# Substitutions in a minibinder directed at tRNA-specific adenosine deaminase

The target is a tRNA-specific adenosine deaminase from Actinomycetota.

Target sequence: MEHTVKITGEHKDLYRGSFRDTPDEKIMRKALCLAHAAGEKGEIPVGAVIADVNGKTIAEGFNKREESKDPTDHAEIIAIRKASQMLKDWRLSGLTLFVTMEPCTMCAGAIVTSRISRVVFGAFNNKTGSVGSRIDILRDEILNTNIEVVSGVLISECEGVLAKFFADLR

Starting minibinder, the first template: QMSEEEQEREYQRLKREINRLFSRAERLLRRKGDQRGIRTARRVLRSMNEATREADPDDLEEPIRNLRRYADKLEEIRREAER

In silico complex, binder last:
């Protein structure tokens, strides 16, 4: 399933594929497009993609908290719910979750519960980031979690979309 | 000495290696409370990201050398953090 979100304005280069992108970077660019779309709607611009081992997109999500008036409608939660519905299974074993910003505590817990095998994220979340910044729920000896994590993928682009959004709010 | 295909594979491998080295270094630095070290390591990731955006698609020799320097720098940071 091809995703073709058109980007407008001065941020075209942030979402354009770069030559020699790794497979992870290609999918993170899809998540960046979703983050941009969320920002256009006044949501904190976070996007998420769940993909299989071959890089095929299973589900997508972006922040919808303001639109839905639901404090749990984070990009990750929406993507997880859609993936489970698409696959007709609550177990998301073997799948990778890509997200433009480090998951918070709620989303990290959802990742564990869904049995997602691998998480790739871009920007660090120093306030509530729960995959290394504040705490680490995904790789914790007490919780017996050992999910594969790759951080900082397309970090400048992921930071850029957040920075622009908050600068525009003042 | 590397073919175009070998350059492509090495370039992609180095980008993945840098991310893995960063993850280990950052975890160790956080255990020590070394916020300055964390900022330094994150700067290496940003530099890699920016350098790959500027790379000449037809010549990966210099980009590969740059990525090797970034990997070496992160490995240095990791080793110091492990002390």
């Amino acid at each position: 399933m091809e995703h073709t979100v058109k980007i407008t304005g001065e941020h075209k280069d942030l979402y354009r594929g770069s030559f020699r992108d790794t497979p992870d970077e290609k999918i993170m660019r899809k998540a960046l497009c979703l983050a941009h779309a969320a920002g256009e709607k006044g949501e904190i611009p976070v996007g998420a993609v769940i993909a299989d081992v071959n890089g095929k997109t299973i589900a997508e999500g972006f922040n919808k908290r303001e639109e839905s008036k639901d404090p749990t409608d984070h990009a990750e939660i929406i993507a997880i719910r859609k993936a489970s519905q698409m696959l007709k299974d609550w177990r998301l074993s073997g799948l990778t979750l890509f997200v433009t910003m480090e998951p918070c505590t709620m989303c990290a817990g959802a990742i564990v519960t869904s049995r997602i095998s691998r998480v790739v994220f871009g920007a660090f979340n120093n306030k509530t980031g729960s995959v290394g910044s504040r705490i680490d729920i995904l790789r914790d000896e007490i919780l017996n979690t050992n999910i594969e994590v790759v951080s900082g993928v397309l970090i400048s682009e992921c930071e850029g979309v957040l920075a622009k959004f908050f600068a525009d709010l003042r | 000495q590397m073919s175009e295909e070998e350059q492509e594979r090495e370039y992609q491998r180095l980008k993945r290696e840098i991310n893995r080295l960063f993850s280990r270094a950052e975890r160790l630095l956080r255990r020590k409370g070394d916020q300055r070290g964390i900022r330094t390591a994150r700067r290496v990731l940003r530099s890699m990201n920016e350098a790959t955006r500027e790379a000449d698609p037809d010549d990966l020799e210099e980009p590969i050398r740059n990525l090797r320097r970034y990997a070496d720098k992160l490995e240095e940071i990791r080793r110091e953090a492990e002390r």

All structures and binding outcomes described here are computed predictions rather than measurements.

## Helix 2 and the middle of helix 1

Once R42I and R53A are in the sequence, predicted affinity is far lower, and the template is retained. In the starting binder, Arg42 rests against target Phe124 and Arg53 forms a salt bridge with target Glu157. The mutant has no reliable modelled pose, and the loss cannot be assigned to either substitution.

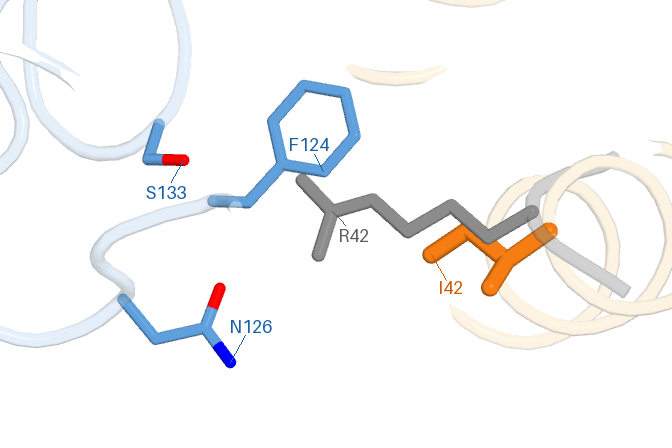
R42I, laid onto the earlier pose near target Phe124, Asn126 and Ser133, with the old side chain gray, the new one orange and target residues blue. Dashes in these pictures mark polar contacts in a single prediction; the discussion ignores those that don't recur across predictions.

The pair N19S and F22Y is a predicted gain for binding and becomes the template. Binder Asn19 hydrogen-bonds to the backbone of target Ser151, whereas the shorter serine only grazes Val150 and Ser151. Tyr22 keeps the aromatic contact with target Phe124. Binder Arg42 gains a hydrogen bond to target Ser133 and Leu45 reaches Phe124, but other contacts disappear, so the source of the gain is unclear.

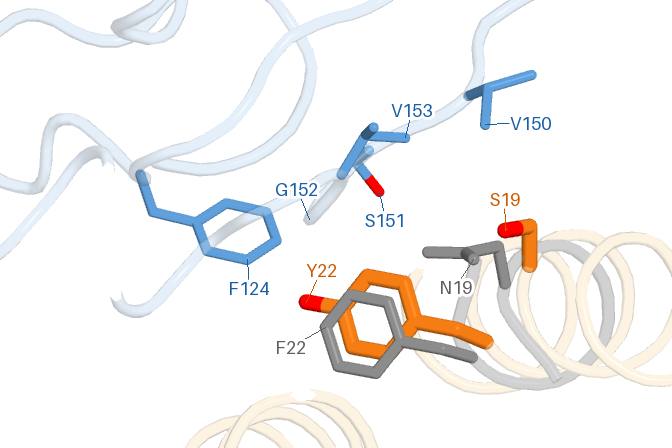
F22Y and N19S beside target Phe124 and Val150 to Val153.

If S23N is tested, it is expected to come out ahead of the template, and it is carried forward. Binder Ser23 scarcely reaches target Arg139 and Val149, while asparagine hydrogen-bonds to the Val149 backbone. Its longer amide side chain probably suits the exposed edge of this strand. Binder Tyr22 also gains contact with target Ser151.

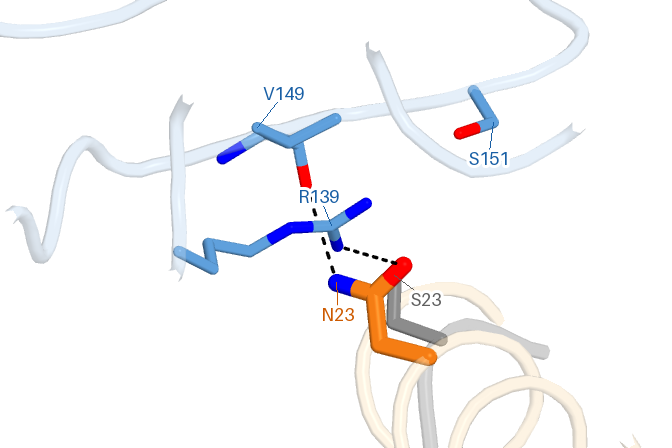
S23N with target Arg139, Val149 and Ser151.

## The Arg20 loop and the surface from Val149 to Glu157

The Q12M mutant is predicted to bind much like the template, which stays in place. Glutamine and methionine are similar in length and both lie against target Thr22, so exchanging an amide for a thioether appears to matter little here.

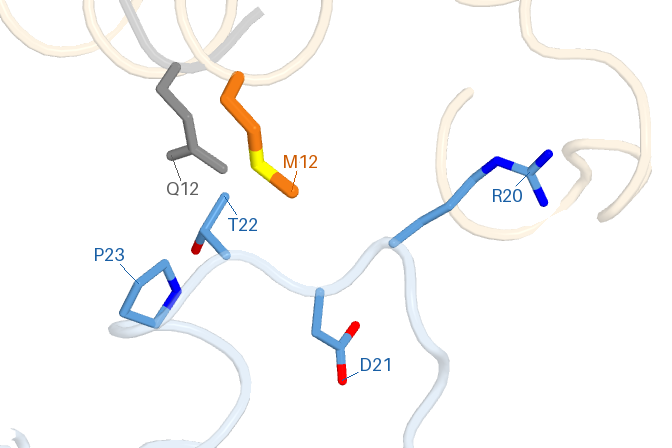
Q12M beside target Arg20 to Pro23.

With Y22F, N23V, R36A and R53K, the binder may well bind less avidly, and the prediction leaves the template unchanged. Binder Phe22 keeps the contacts of tyrosine, and position 36 has no steady partner in either form. Val23 cannot make the side-chain hydrogen bond to target Val149, and Lys53 touches target Glu157 without the former salt bridge. These polar losses may contribute, although neither is isolated.

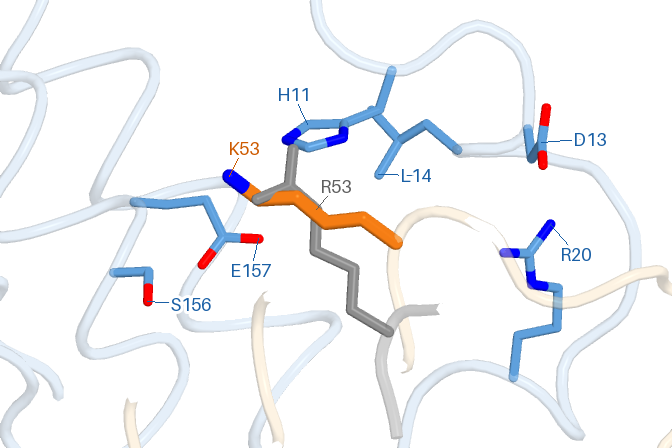
R53K with nearby target residues, including Ser156 and Glu157.

Once S19G, L45R, N49V and D56S are introduced, predicted affinity falls steeply and the mutant is discarded. No dependable pose emerges. In the template, binder Ser19 grazes target Val150, Leu45 lies against Phe124, and Asp56 bonds through its backbone to Arg20. Binder Asn49 hydrogen-bonds to the backbone of target Ile155 and Ser156, which a valine side chain cannot do. That loss, a charge at a hydrophobic contact, or a helix loosened by glycine could each be responsible.

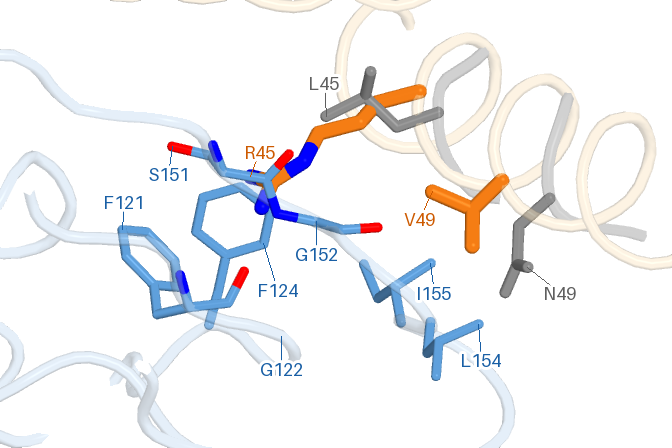
L45R and N49V, laid onto the earlier pose near target Phe124, Gly152, Leu154 and Ile155.

R53A with P63G amounts to no predicted change in binding, so the template stands. Binder Ala53 gives up the salt bridge to target Glu157, and Gly63 loses proline's faint contact with target Arg20, while binder Glu8 gains a salt bridge to that arginine. The Arg53 bridge thus seems dispensable. This casts suspicion on R42I in the first mutant, although the template was different there.

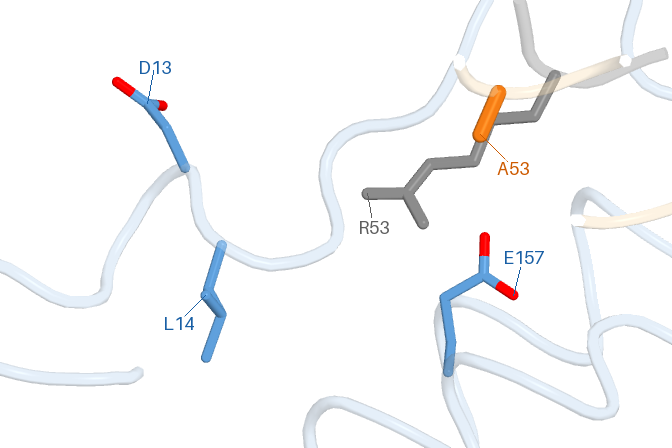
R53A with target Asp13, Leu14 and Glu157.

If S19K and N49Q are tested, they are expected to fall far behind the template, which is kept. The mutant cannot be placed confidently on the target. Lysine puts a long, charged side chain where binder Ser19 skims target Val150. Glutamine retains the amide of binder Asn49 but extends it by one carbon, perhaps too far for the bonds to the target's Ile155 and Ser156 backbone. Either could explain the loss.

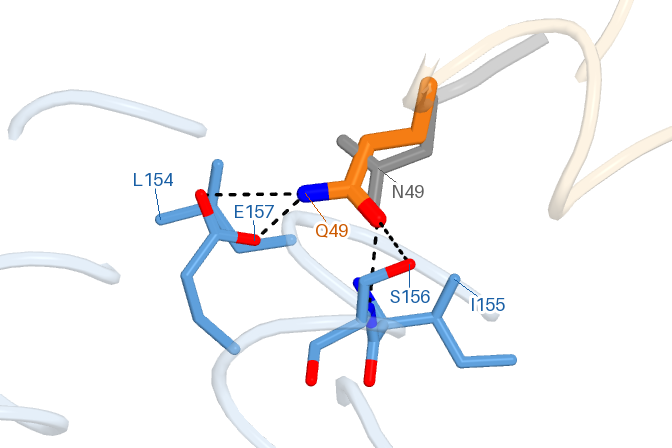
N49Q beside target Leu154 to Glu157.

## Along the face of helix 1

The mutant combining Q12M, R16L, S19I and Y22F is a stronger predicted binder and becomes the template. Binder Met12 adds target Asp21 to its Thr22 contact, and Leu16 reaches Thr22 where arginine had no steady partner. Ile19 settles against target Gly152 and Val153, which serine did not engage, and Phe22 stays on Phe124. Binder Asn23 shifts its backbone partner from target Val149 to Ser151. Because Q12M alone was neutral, the added nonpolar packing at positions 16 and 19 is a plausible, though unseparated, cause.

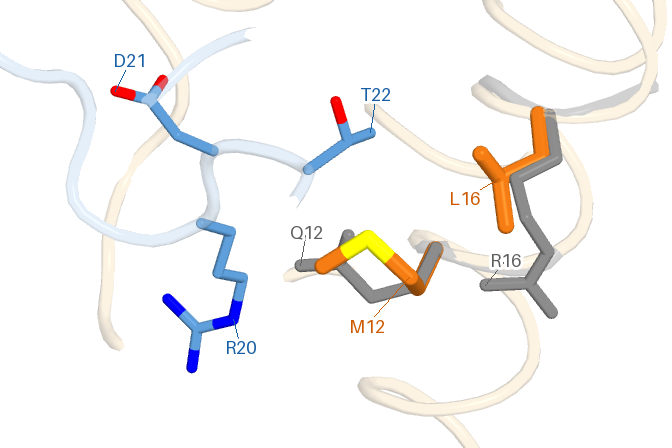
Q12M and R16L beside target Arg20, Asp21 and Thr22, with the old binder laid onto the new pose.

With N23T and R30M, the binder is predicted to hold the target less avidly, and neither is adopted. Binder Thr23 keeps the hydrogen bond to the target's Ser151 backbone but loses asparagine's bond to the serine side chain and its packing on Val150. Met30 touches target Phe124, Gly132 and Ser133 but cannot reproduce arginine's backbone hydrogen bonds to the latter two. The new packing apparently does not repay the polar losses.

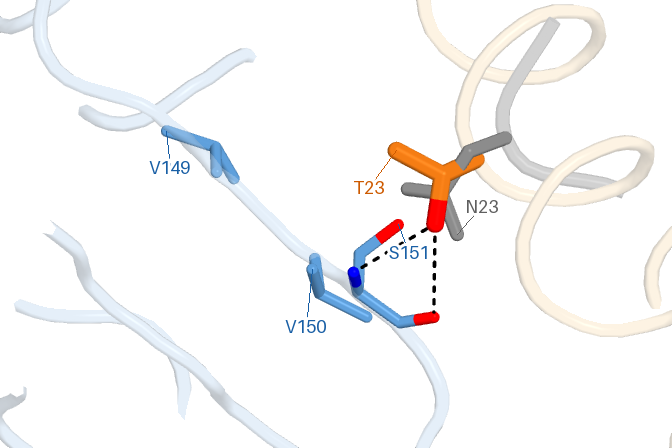
N23T with target Val149, Val150 and Ser151.

Once E8D, M12F, R53G and D56N are in place, predicted affinity is lower, and the template remains. Binder Asp8 preserves the salt bridge to target Arg20, and Phe12 adds that arginine to methionine's contacts. Gly53 loses the bridge to target Glu157, and Asn56 loses a marginal contact with Phe19. Since Ala53 was tolerated earlier, the contacts explain little; glycine may instead destabilize helix 2.

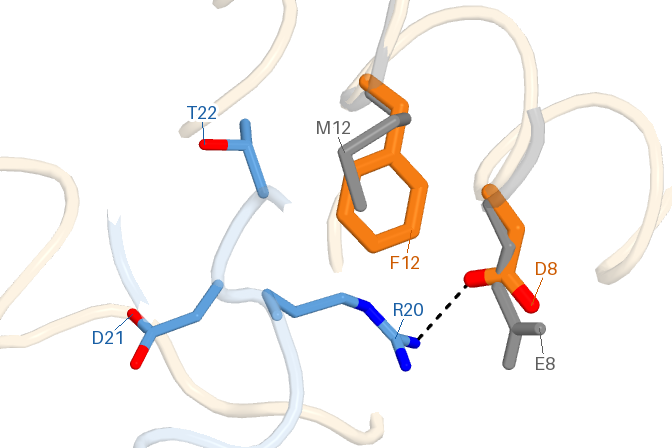
M12F and E8D beside target Arg20, Asp21 and Thr22.

The combination of I19Q, E26H, R30P and N49S is a large predicted loss for binding and is set aside. The pose shifts, and binder Phe22 leaves target Phe124. Gln19 makes only glancing contacts in place of isoleucine's packing, although His26 reaches target Phe121 and Gly132 as well as glutamate's partner, Phe124. Pro30 loses arginine's backbone bonds and may distort the helix. Ser49 touches target Ile155 but lacks asparagine's hydrogen bond to Glu157.

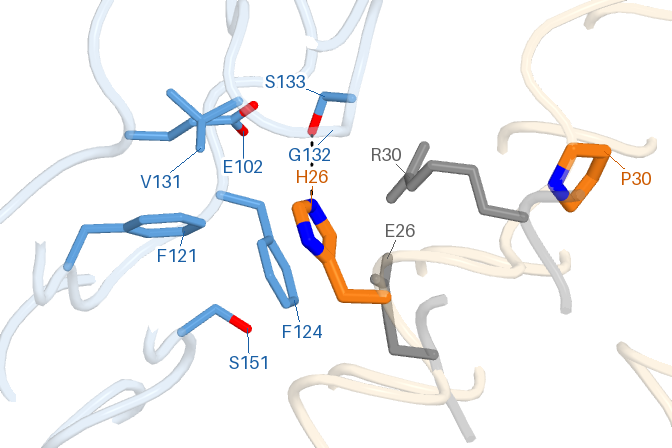
E26H and R30P near target Phe121, Phe124, Gly132 and Ser133.

If I19Q, N23V, R42E and L45M are tested, they should come out level with the template in predicted binding, so it is not replaced. Binder Val23 keeps contact with target Val150 but loses its bonds to Ser151. Gln19 leaves Gly152 and Val153 and bonds to the Ser151 backbone, possibly compensating. Binder Glu42 still lies on target Phe124, trading a bond to Asn126 for contact with Ile155, while Met45 meets Gly152 and Ile155 more loosely than leucine. Neither Ile19 nor a positive charge at position 42 appears essential.

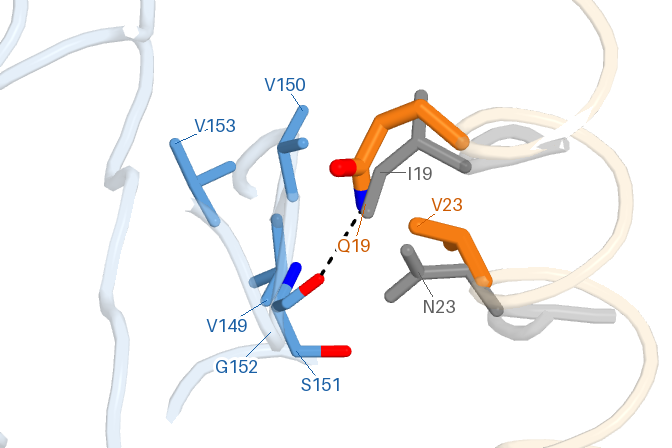
I19Q and N23V along target Val149 to Val153.

## The patch around Gly132 and Arg139

The mutant carrying E26K and R30N is a far weaker predicted binder than the template and is dropped. It yields no trustworthy pose. Lysine reverses the charge of binder Glu26, which lies on target Phe124, and asparagine is probably too short to replace the bonds from binder Arg30 to the Gly132 and Ser133 backbone. Their separate effects are unknown.

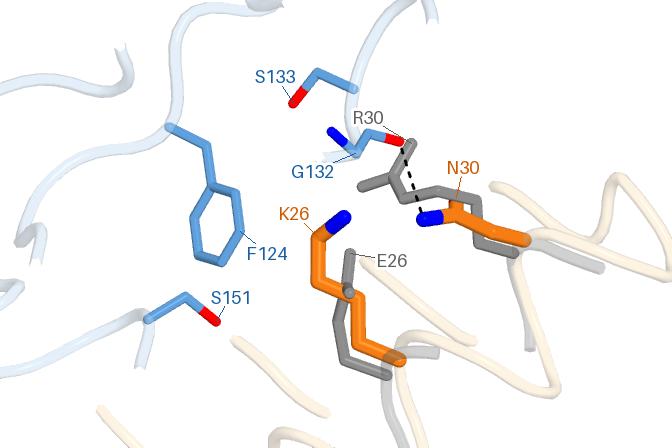
E26K and R30N with target Phe124, Gly132, Ser133 and Ser151.

With R27D and M48Y, the binder is predicted to grip the target more avidly, and this mutant becomes the template. Binder Arg27 lies against the like-charged target Arg139, whereas aspartate only brushes it, so relief of repulsion is a likely contribution. Binder Arg30 gains a salt bridge to target Asp136, though it now approaches Arg139 itself. Tyr48 lightly touches target Glu25, where methionine had no steady contact, and may also contribute.

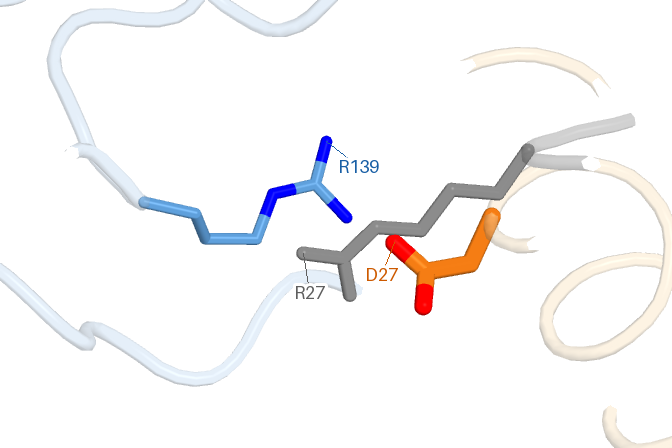
R27D beside target Arg139.

## The Ser151 strand and the Arg20 loop

Once E8Y and N23I are in the sequence, predicted affinity is lower, and the template is kept. Binder Tyr8 exchanges the salt bridge with target Arg20 for packing and a backbone hydrogen bond at Phe19. Ile23 still touches target Val150 but cannot bond to Ser151, and here no Gln19 is present to compensate. Either lost interaction could account for the decline.

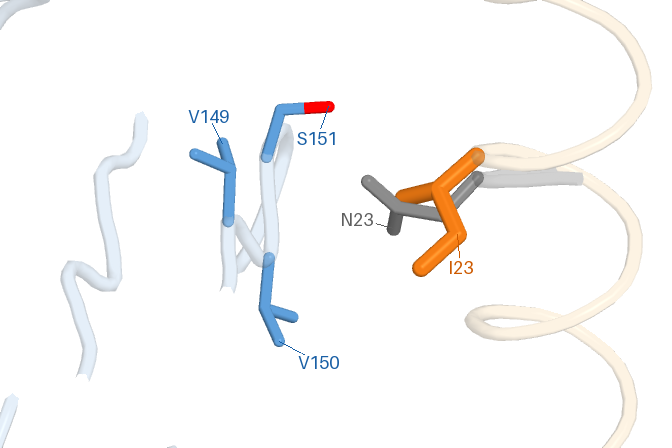
N23I with target Val149, Val150 and Ser151.

M12Q with R53K makes no predicted difference to binding and is not carried forward. Binder Gln12 replaces methionine's packing on target Arg20, Asp21 and Thr22 with hydrogen bonds to the backbone of the first two. Lys53 rests on target Glu157 as arginine does. Both positions again look tolerant.

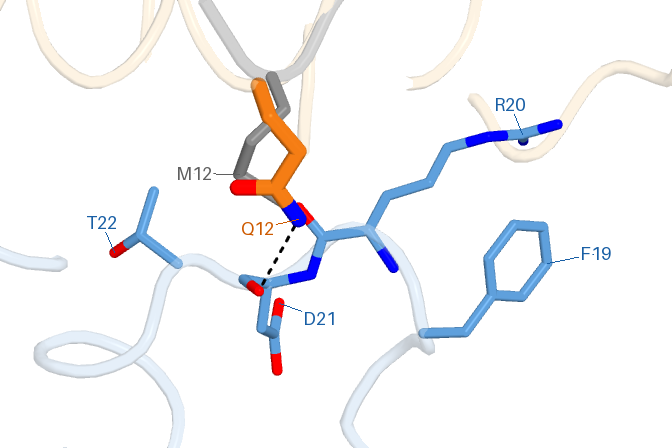
M12Q beside target Phe19 to Thr22.

## What the predictions favor

The best design differs from the start by Q12M, R16L, N19I, S23N, R27D and M48Y. It has a confidently modelled interface and far better predicted binding.

Final sequence: QMSEEEQEREYMRLKLEIIRLFNRAEDLLRRKGDQRGIRTARRVLRSYNEATREADPDDLEEPIRNLRRYADKLEEIRREAER

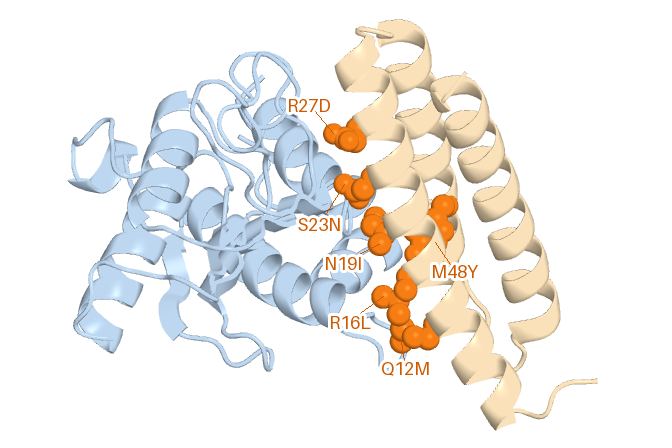
The final complex, with the target pale blue, the binder pale orange and side chains that differ from the start as orange spheres.

The predictions favor a binder that hydrogen-bonds to the target's exposed backbone and packs nonpolar side chains alongside. Binder Asn23 suits target Ser151 and has the clearest support, from a single substitution; valine is tolerated there only in a mutant that also carries Gln19. Binder Asn49 engages target Ile155 to Glu157, and Arg30 reaches Gly132 and Asp136. Every mutant replacing either is predicted to bind more weakly, though always with other substitutions present.

The favored packing uses an aromatic residue at binder position 22 against target Phe124, with Leu16 on Thr22, Ile19 on Val153, and Leu45 on Gly152 and Ile155. An acid at binder position 8 complements target Arg20. Position 12 accepts methionine or glutamine, and position 53 accepts arginine, lysine or alanine.

The predictions argue against a positive charge at binder position 27, next to target Arg139. More tentatively, they disfavor glycine or proline substitutions in the first two helices, basic residues at positions 19, 26 and 45, and isoleucine at position 42.